# Tuning a nanobody against a bacterial UPF0033 protein

The target is a small bacterial protein containing a UPF0033 domain. The site takes in a strand near its N-terminus, the flanking loops and one face of a neighboring helix.

Target sequence: MKPHADAVLDLRGTILPIAMLQFTKVFGEMKPGSIMEVLVGDQETKINLFNVLKAYPYELLELTESETVYRVSLKKGTKMSRI

Starting nanobody, 119 residues: QVQLQESGGGLVQAGGSLRLSCAASGIGISGNSIAWYRQTPGKQRERIAIIYEGGRINYVDSVKGRFTISRDDAKNTMYLQMNSLIPEDTAVYYCNLGVRSLGSLVIFWGRGTQVTVSS

Structure prediction before any mutation:
Amino acid sequence: MKPHADAVLDLRGTILPIAMLQFTKVFGEMKPGSIMEVLVGDQETKINLFNVLKAYPYELLELTESETVYRVSLKKGTKMSRI
Amino acid sequence: QVQLQESGGGLVQAGGSLRLSCAASGIGISGNSIAWYRQTPGKQRERIAIIYEGGRINYVDSVKGRFTISRDDAKNTMYLQMNSLIPEDTAVYYCNLGVRSLGSLVIFWGRGTQVTVSS
């Protein structure tokens, strides 16, 4: 069953630097608990997406791969706590 | 942050009318596409009305002549006027905002409002 998404960002056809800017703009401004679905068209963009995600608290809800699209469903987390 | 909030749902008798509103915050609706979708349990979400970026309007056949999509850019709000309601219109209704920026498409969804049409 597909999770509800508060935002869907389609990065297919967007050049990598712009795609990462758009992702950080949208995801960075989302409230904790909000859900975003990201569509990417190639593995390089997917790899860079997950590198950028290291800067955010998040939960990966789903990753689906087909020949033409990677679908990444993300839940925005809260700020990480110190130990 | 962008938020879409639907209101105006509820219980209504067949033949009645409802007006749904969707207030947007964190982004303007002017120049963007706006749409209404609905979903019944066990089915995929269906787009029922859209105003495209250029202003062209389209409806699915099942609501044509009964529902009217509109927008008030000054209030940053989109609307769905629903007339001549029938029990088959019972669903969760979602507003949808499509924003094209820098070659990317960003779609924002509201959380939905329940409409129940009793016979």

Numbering runs sequentially along each chain, without an antibody scheme. All structures and binding outcomes here are predictions drawn from modeled interfaces, not measurements.

The nanobody's CDR3 loop lies along the target strand, pairing backbone to backbone, and reaches over to the helix. Each candidate makes one substitution in the parent, the best nanobody so far.

## 1. Val106Leu

Val106 packs against the target's Leu9 and Val26, between strand and helix. Would swapping in leucine improve our hit?

No, the prediction is a setback, and the candidate cannot be placed with confidence. Leucine is longer and lacks valine's strand-favoring beta branch, so it may fit this spot less well.

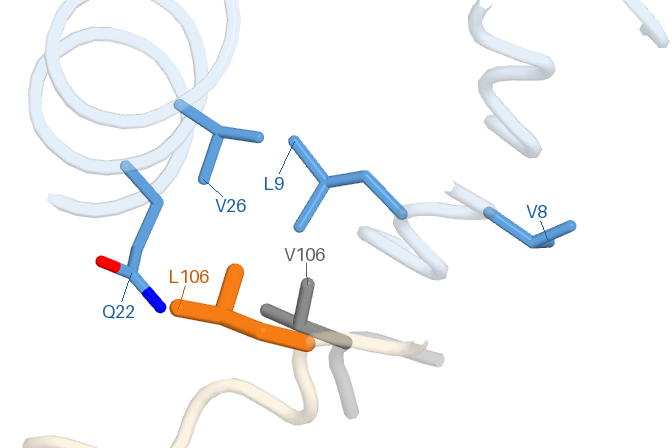
Val106Leu laid onto the parent's pose, with the old side chain gray, the new one orange, and target Val8, Leu9, Gln22 and Val26 blue. Each close-up shows one of several predicted models, with close polar atoms joined by dashes; the text goes by what most predictions agree on, which may be fewer bonds.

## 2. Leu102Phe

Leu102 rests on Ile18 of the target helix. Would phenylalanine be preferred here?

No, the parent is predicted to bind better. A hydrophobic ring seems a reasonable partner for isoleucine, and with no reliable pose, the loss goes unexplained.

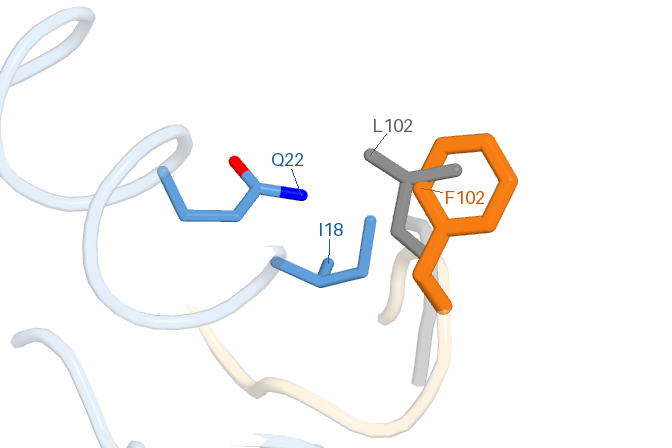
Leu102Phe beside target Ile18 and Gln22.

## 3. Gly103Phe

Gly103 only grazes the target's Thr14. Is phenylalanine an improvement?

No, it's a large step backward in predicted binding, and the pose is uncertain. The loop may need glycine's backbone freedom, or have no room for a side chain.

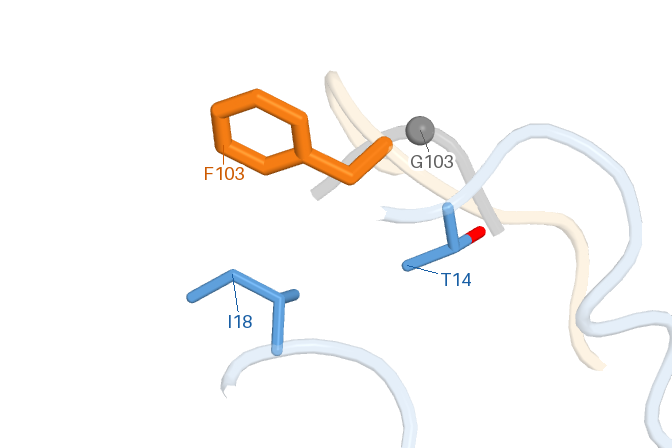
Gly103Phe near target Thr14 and Ile18.

## 4. Ser104His

Ser104 hydrogen-bonds to the target's Thr14 and sits against its Gln22. Would trading it for histidine help?

No, the model predicts a major setback and settles on no trustworthy arrangement. Histidine can also form hydrogen bonds, but its ring is probably too bulky for this nook.

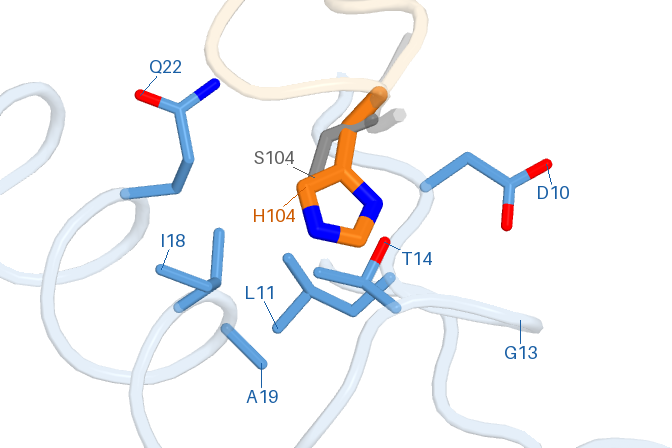
Ser104His laid onto the parent's pose, among target residues including Leu11, Thr14, Ile18 and Gln22.

## 5. Ser101Gln

Ser101 makes a backbone hydrogen bond to the target's Gln22. Would glutamine engage the target better?

No, neither is predicted to have the edge. The bond survives, plausibly because it does not need the side chain. The nanobody's Leu102 loses its packing on target Ile18, and Val106 on target Leu9, at no evident cost. The parent stays.

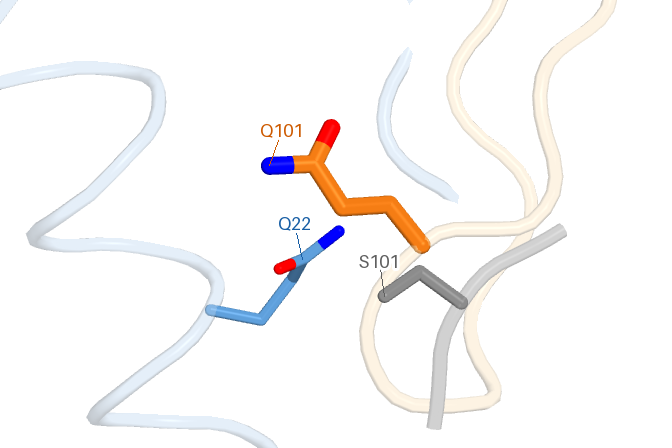
Ser101Gln beside target Gln22.

## 6. Phe108Val

Phe108 lies against Ala7 in the target strand. Is valine an improvement?

No, predicted binding falls sharply, with no dependable pose. Alanine's tiny side chain leaves space that a broad ring can cover, and valine probably cannot reach across it.

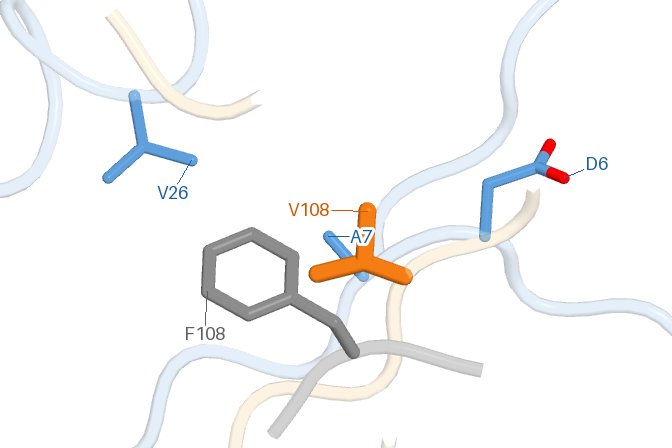
Phe108Val with target Asp6, Ala7 and Val26.

## 7. Gly103Ser

Gly103 just brushes the target's Thr14. Would replacing it with serine improve the design?

No, this is a severe predicted setback, and the placement is again unclear. Since small, polar serine suffers as phenylalanine does, glycine's ability to adopt unusual backbone angles is a likely explanation.

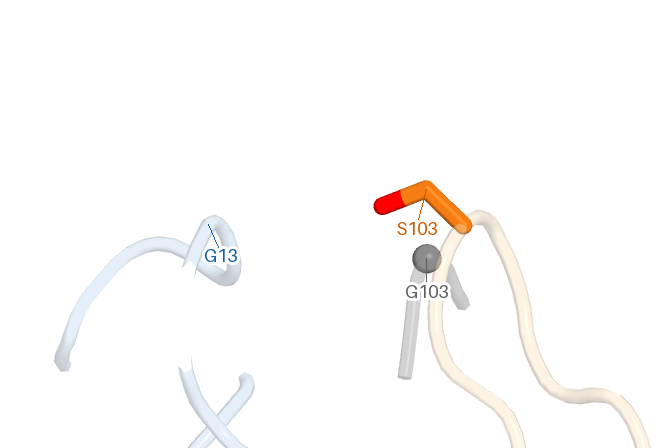
Gly103Ser near target Gly13.

## 8. Ile107Thr

Ile107 pairs with the target's Val8 through a backbone hydrogen bond. Would threonine be preferred?

Yes, it is predicted to bind far better, and this candidate becomes the parent. The pairing remains, and the nanobody's Gln1 gains a hydrogen bond to target Ser34. Threonine keeps the beta branch that suits a strand while being smaller and more polar, which may suit a partly exposed position. The contacts alone do not explain so large a gain.

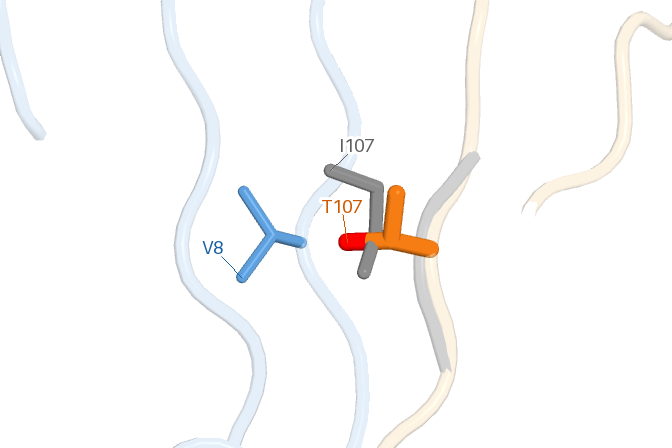
Ile107Thr opposite target Val8.

## 9. Phe108Leu

In the new parent, Phe108 still covers the target's Ala7. Is leucine an improvement?

No, it's a long step backward in the model, which finds no convincing pose. Leucine is hydrophobic and longer than valine, so the ring's size or flatness seems to matter beyond simple greasiness.

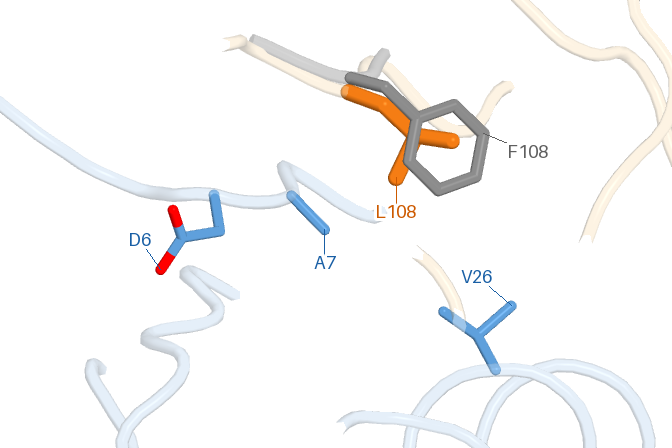
Phe108Leu with target Asp6, Ala7 and Val26.

## 10. Leu102Phe with Thr107

Leu102 still contacts the target's Ile18. Would swapping it for phenylalanine help now that the parent carries Thr107?

No, it's a predicted lateral move, so leucine stays. The ring takes over the packing on target Ile18. The same substitution hurt the starting design, which suggests that its effect depends on how well the rest of the loop is seated.

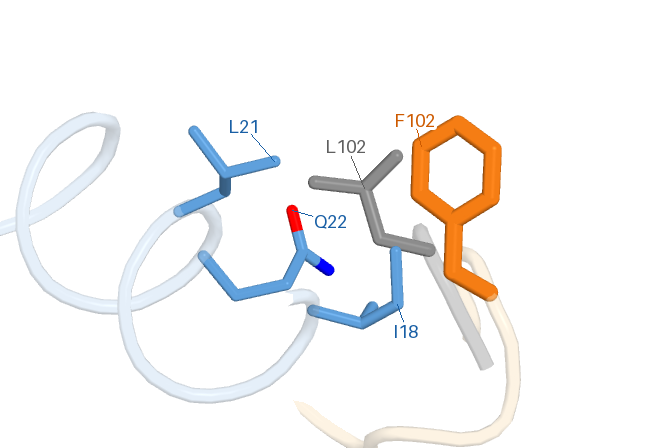
Leu102Phe beside target Ile18, Leu21 and Gln22.

## 11. Leu102Trp

Would tryptophan be preferred over Leu102 for that same contact with the target's Ile18?

No, the two are expected to bind about equally, and the parent is kept. Tryptophan also settles on target Ile18. This patch of helix appears open enough, in this parent, to accept extra bulk without rewarding it.

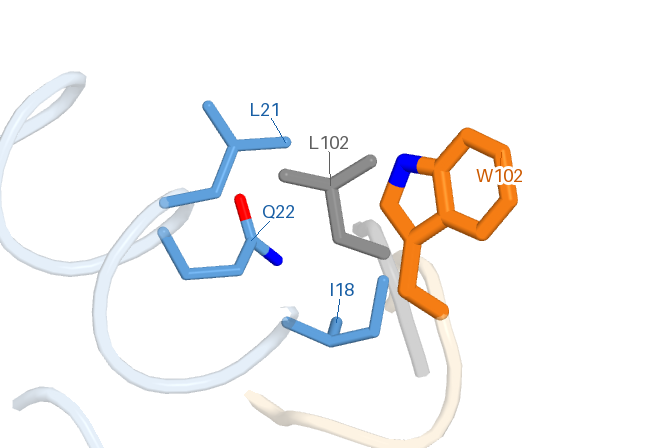
Leu102Trp beside target Ile18, Leu21 and Gln22.

## 12. Phe108Arg

Phe108 packs on the target's Ala7, next in sequence to its acidic Asp6. Is arginine an improvement?

No, predicted binding is much worse, and the pose is unresolved. Arginine offers length and a positive charge, but a flexible, charged chain is probably a poor cover for a nonpolar patch.

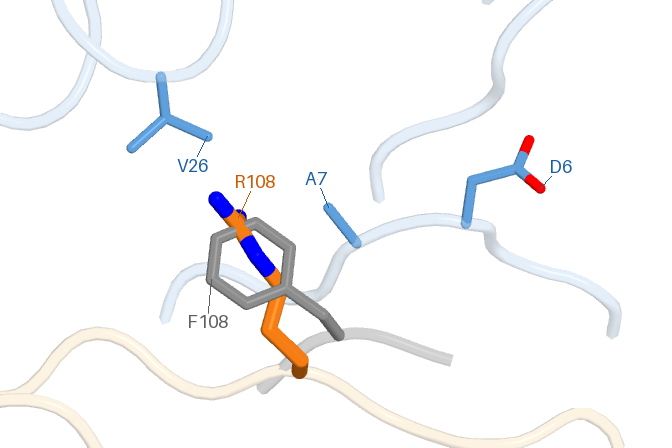
Phe108Arg with target Asp6, Ala7 and Val26.

## 13. Ser104Pro

In the current parent, Ser104 makes only glancing contact with the target's Leu9, Asp10, Leu11, Thr14 and Gln22. Would exchanging it for proline improve our hit?

Yes, the model shows an improvement, and Pro104 joins Thr107 in the parent. Proline nestles against target Leu11, Thr14, Ile18 and Gln22. Its compact, nonpolar ring seems to fill a nook that serine leaves loose and histidine may overfill, and it could also stiffen the loop.

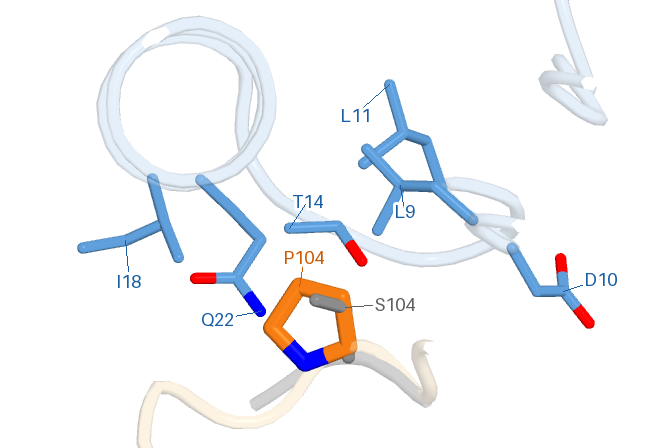
Ser104Pro among target Leu9, Asp10, Leu11, Thr14, Ile18 and Gln22.

## 14. Phe108Thr

Phe108 remains against the target's Ala7. Would threonine be preferred at this position?

No, the parent is predicted to bind far better, and the candidate has no clear docking position. Threonine suits strands but, like valine, is probably too short. Every replacement tried here removes the aromatic ring, and every one loses heavily.

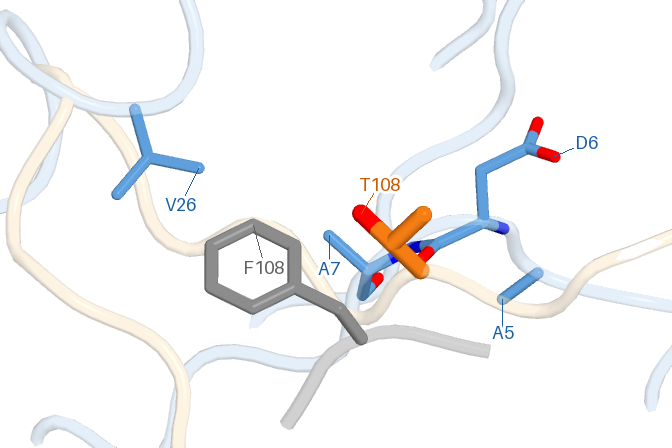
Phe108Thr laid onto the parent's pose, with target Ala5, Asp6, Ala7 and Val26.

## 15. Thr107Trp

Thr107 holds the backbone pairing with the target's Val8. Is tryptophan an improvement?

No, it's a big predicted step backward, without a credible pose. Threonine outperforms both isoleucine and tryptophan, suggesting that hydrophobic bulk is unwelcome here even though the hydrogen bond belongs to the backbone.

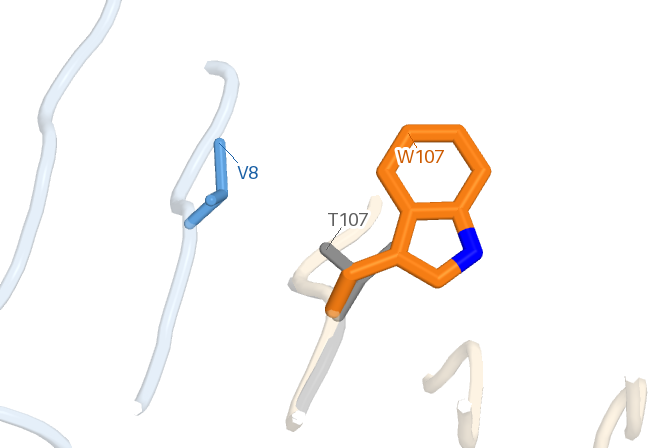
Thr107Trp laid onto the parent's pose, opposite target Val8.

## 16. Leu105Phe

Leu105 forms a backbone hydrogen bond with the target's Asp10. Would swapping in phenylalanine strengthen the interface?

No, it's a major predicted setback. The bond disappears, and the new residue merely skims target Val8, Leu9 and Asp10. The nanobody's Leu102 also leaves target Gln22, and its Gly110 loses a backbone hydrogen bond to target His4. The ring may be pushing the paired strands out of alignment.

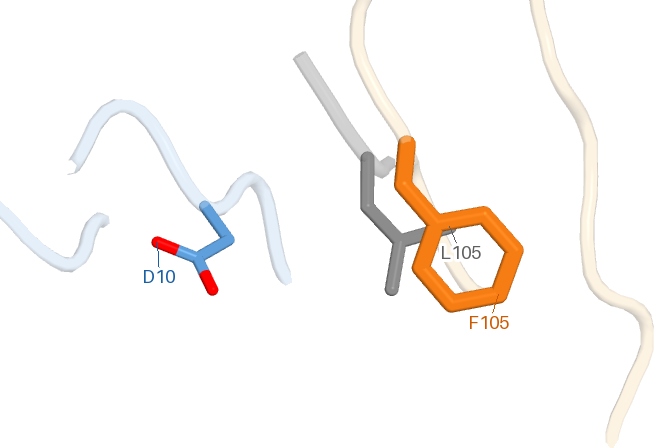
Leu105Phe beside target Asp10.

## What this target wants

The best design carries Ser104Pro and Ile107Thr. It is predicted to bind far better than the starting nanobody, though its modeled interface is only moderately confident.

Final nanobody: QVQLQESGGGLVQAGGSLRLSCAASGIGISGNSIAWYRQTPGKQRERIAIIYEGGRINYVDSVKGRFTISRDDAKNTMYLQMNSLIPEDTAVYYCNLGVRSLGPLVTFWGRGTQVTVSS

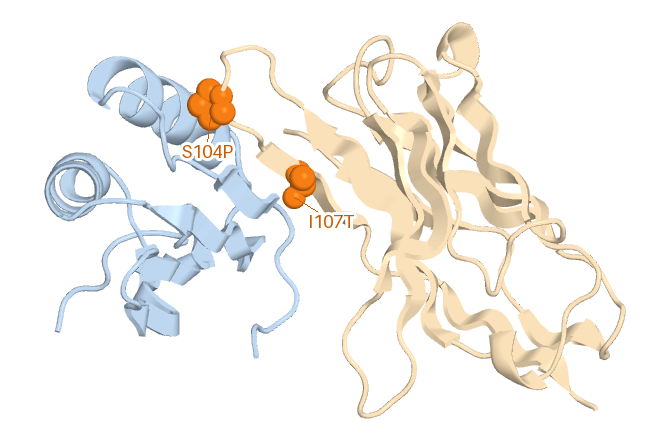
The final complex, with the target pale blue, the nanobody pale orange, and the side chains at 104 and 107 as orange spheres.

The predictions favor a binder that pairs with the target strand: nanobody Leu105, Thr107 and Trp109 make backbone hydrogen bonds to target Asp10, Val8 and Asp6, respectively. Along this stretch, they favor leucine over phenylalanine at 105, valine at 106 against target Leu9 and Val26, small polar threonine at 107, and phenylalanine's ring at 108 over target Ala7.

Toward the helix, they favor glycine at 103 and compact proline at 104. Position 102, whose leucine ends up against target Leu21 and Gln22, accepts larger hydrophobic residues once Thr107 is present, but gains nothing. Glutamine at 101 is likewise neutral.

The nanobody's framework contributes contacts that no substitution tests directly. Arg45, Tyr94, Gly110 and Arg111 gather around target His4, Arg111 forms a salt bridge with target Asp6, and Gln1 rests on target Lys31.

The predictions argue against adding a side chain at 103, putting bulky aromatics at 104, 105 or 107, lengthening 106, or giving up the ring at 108.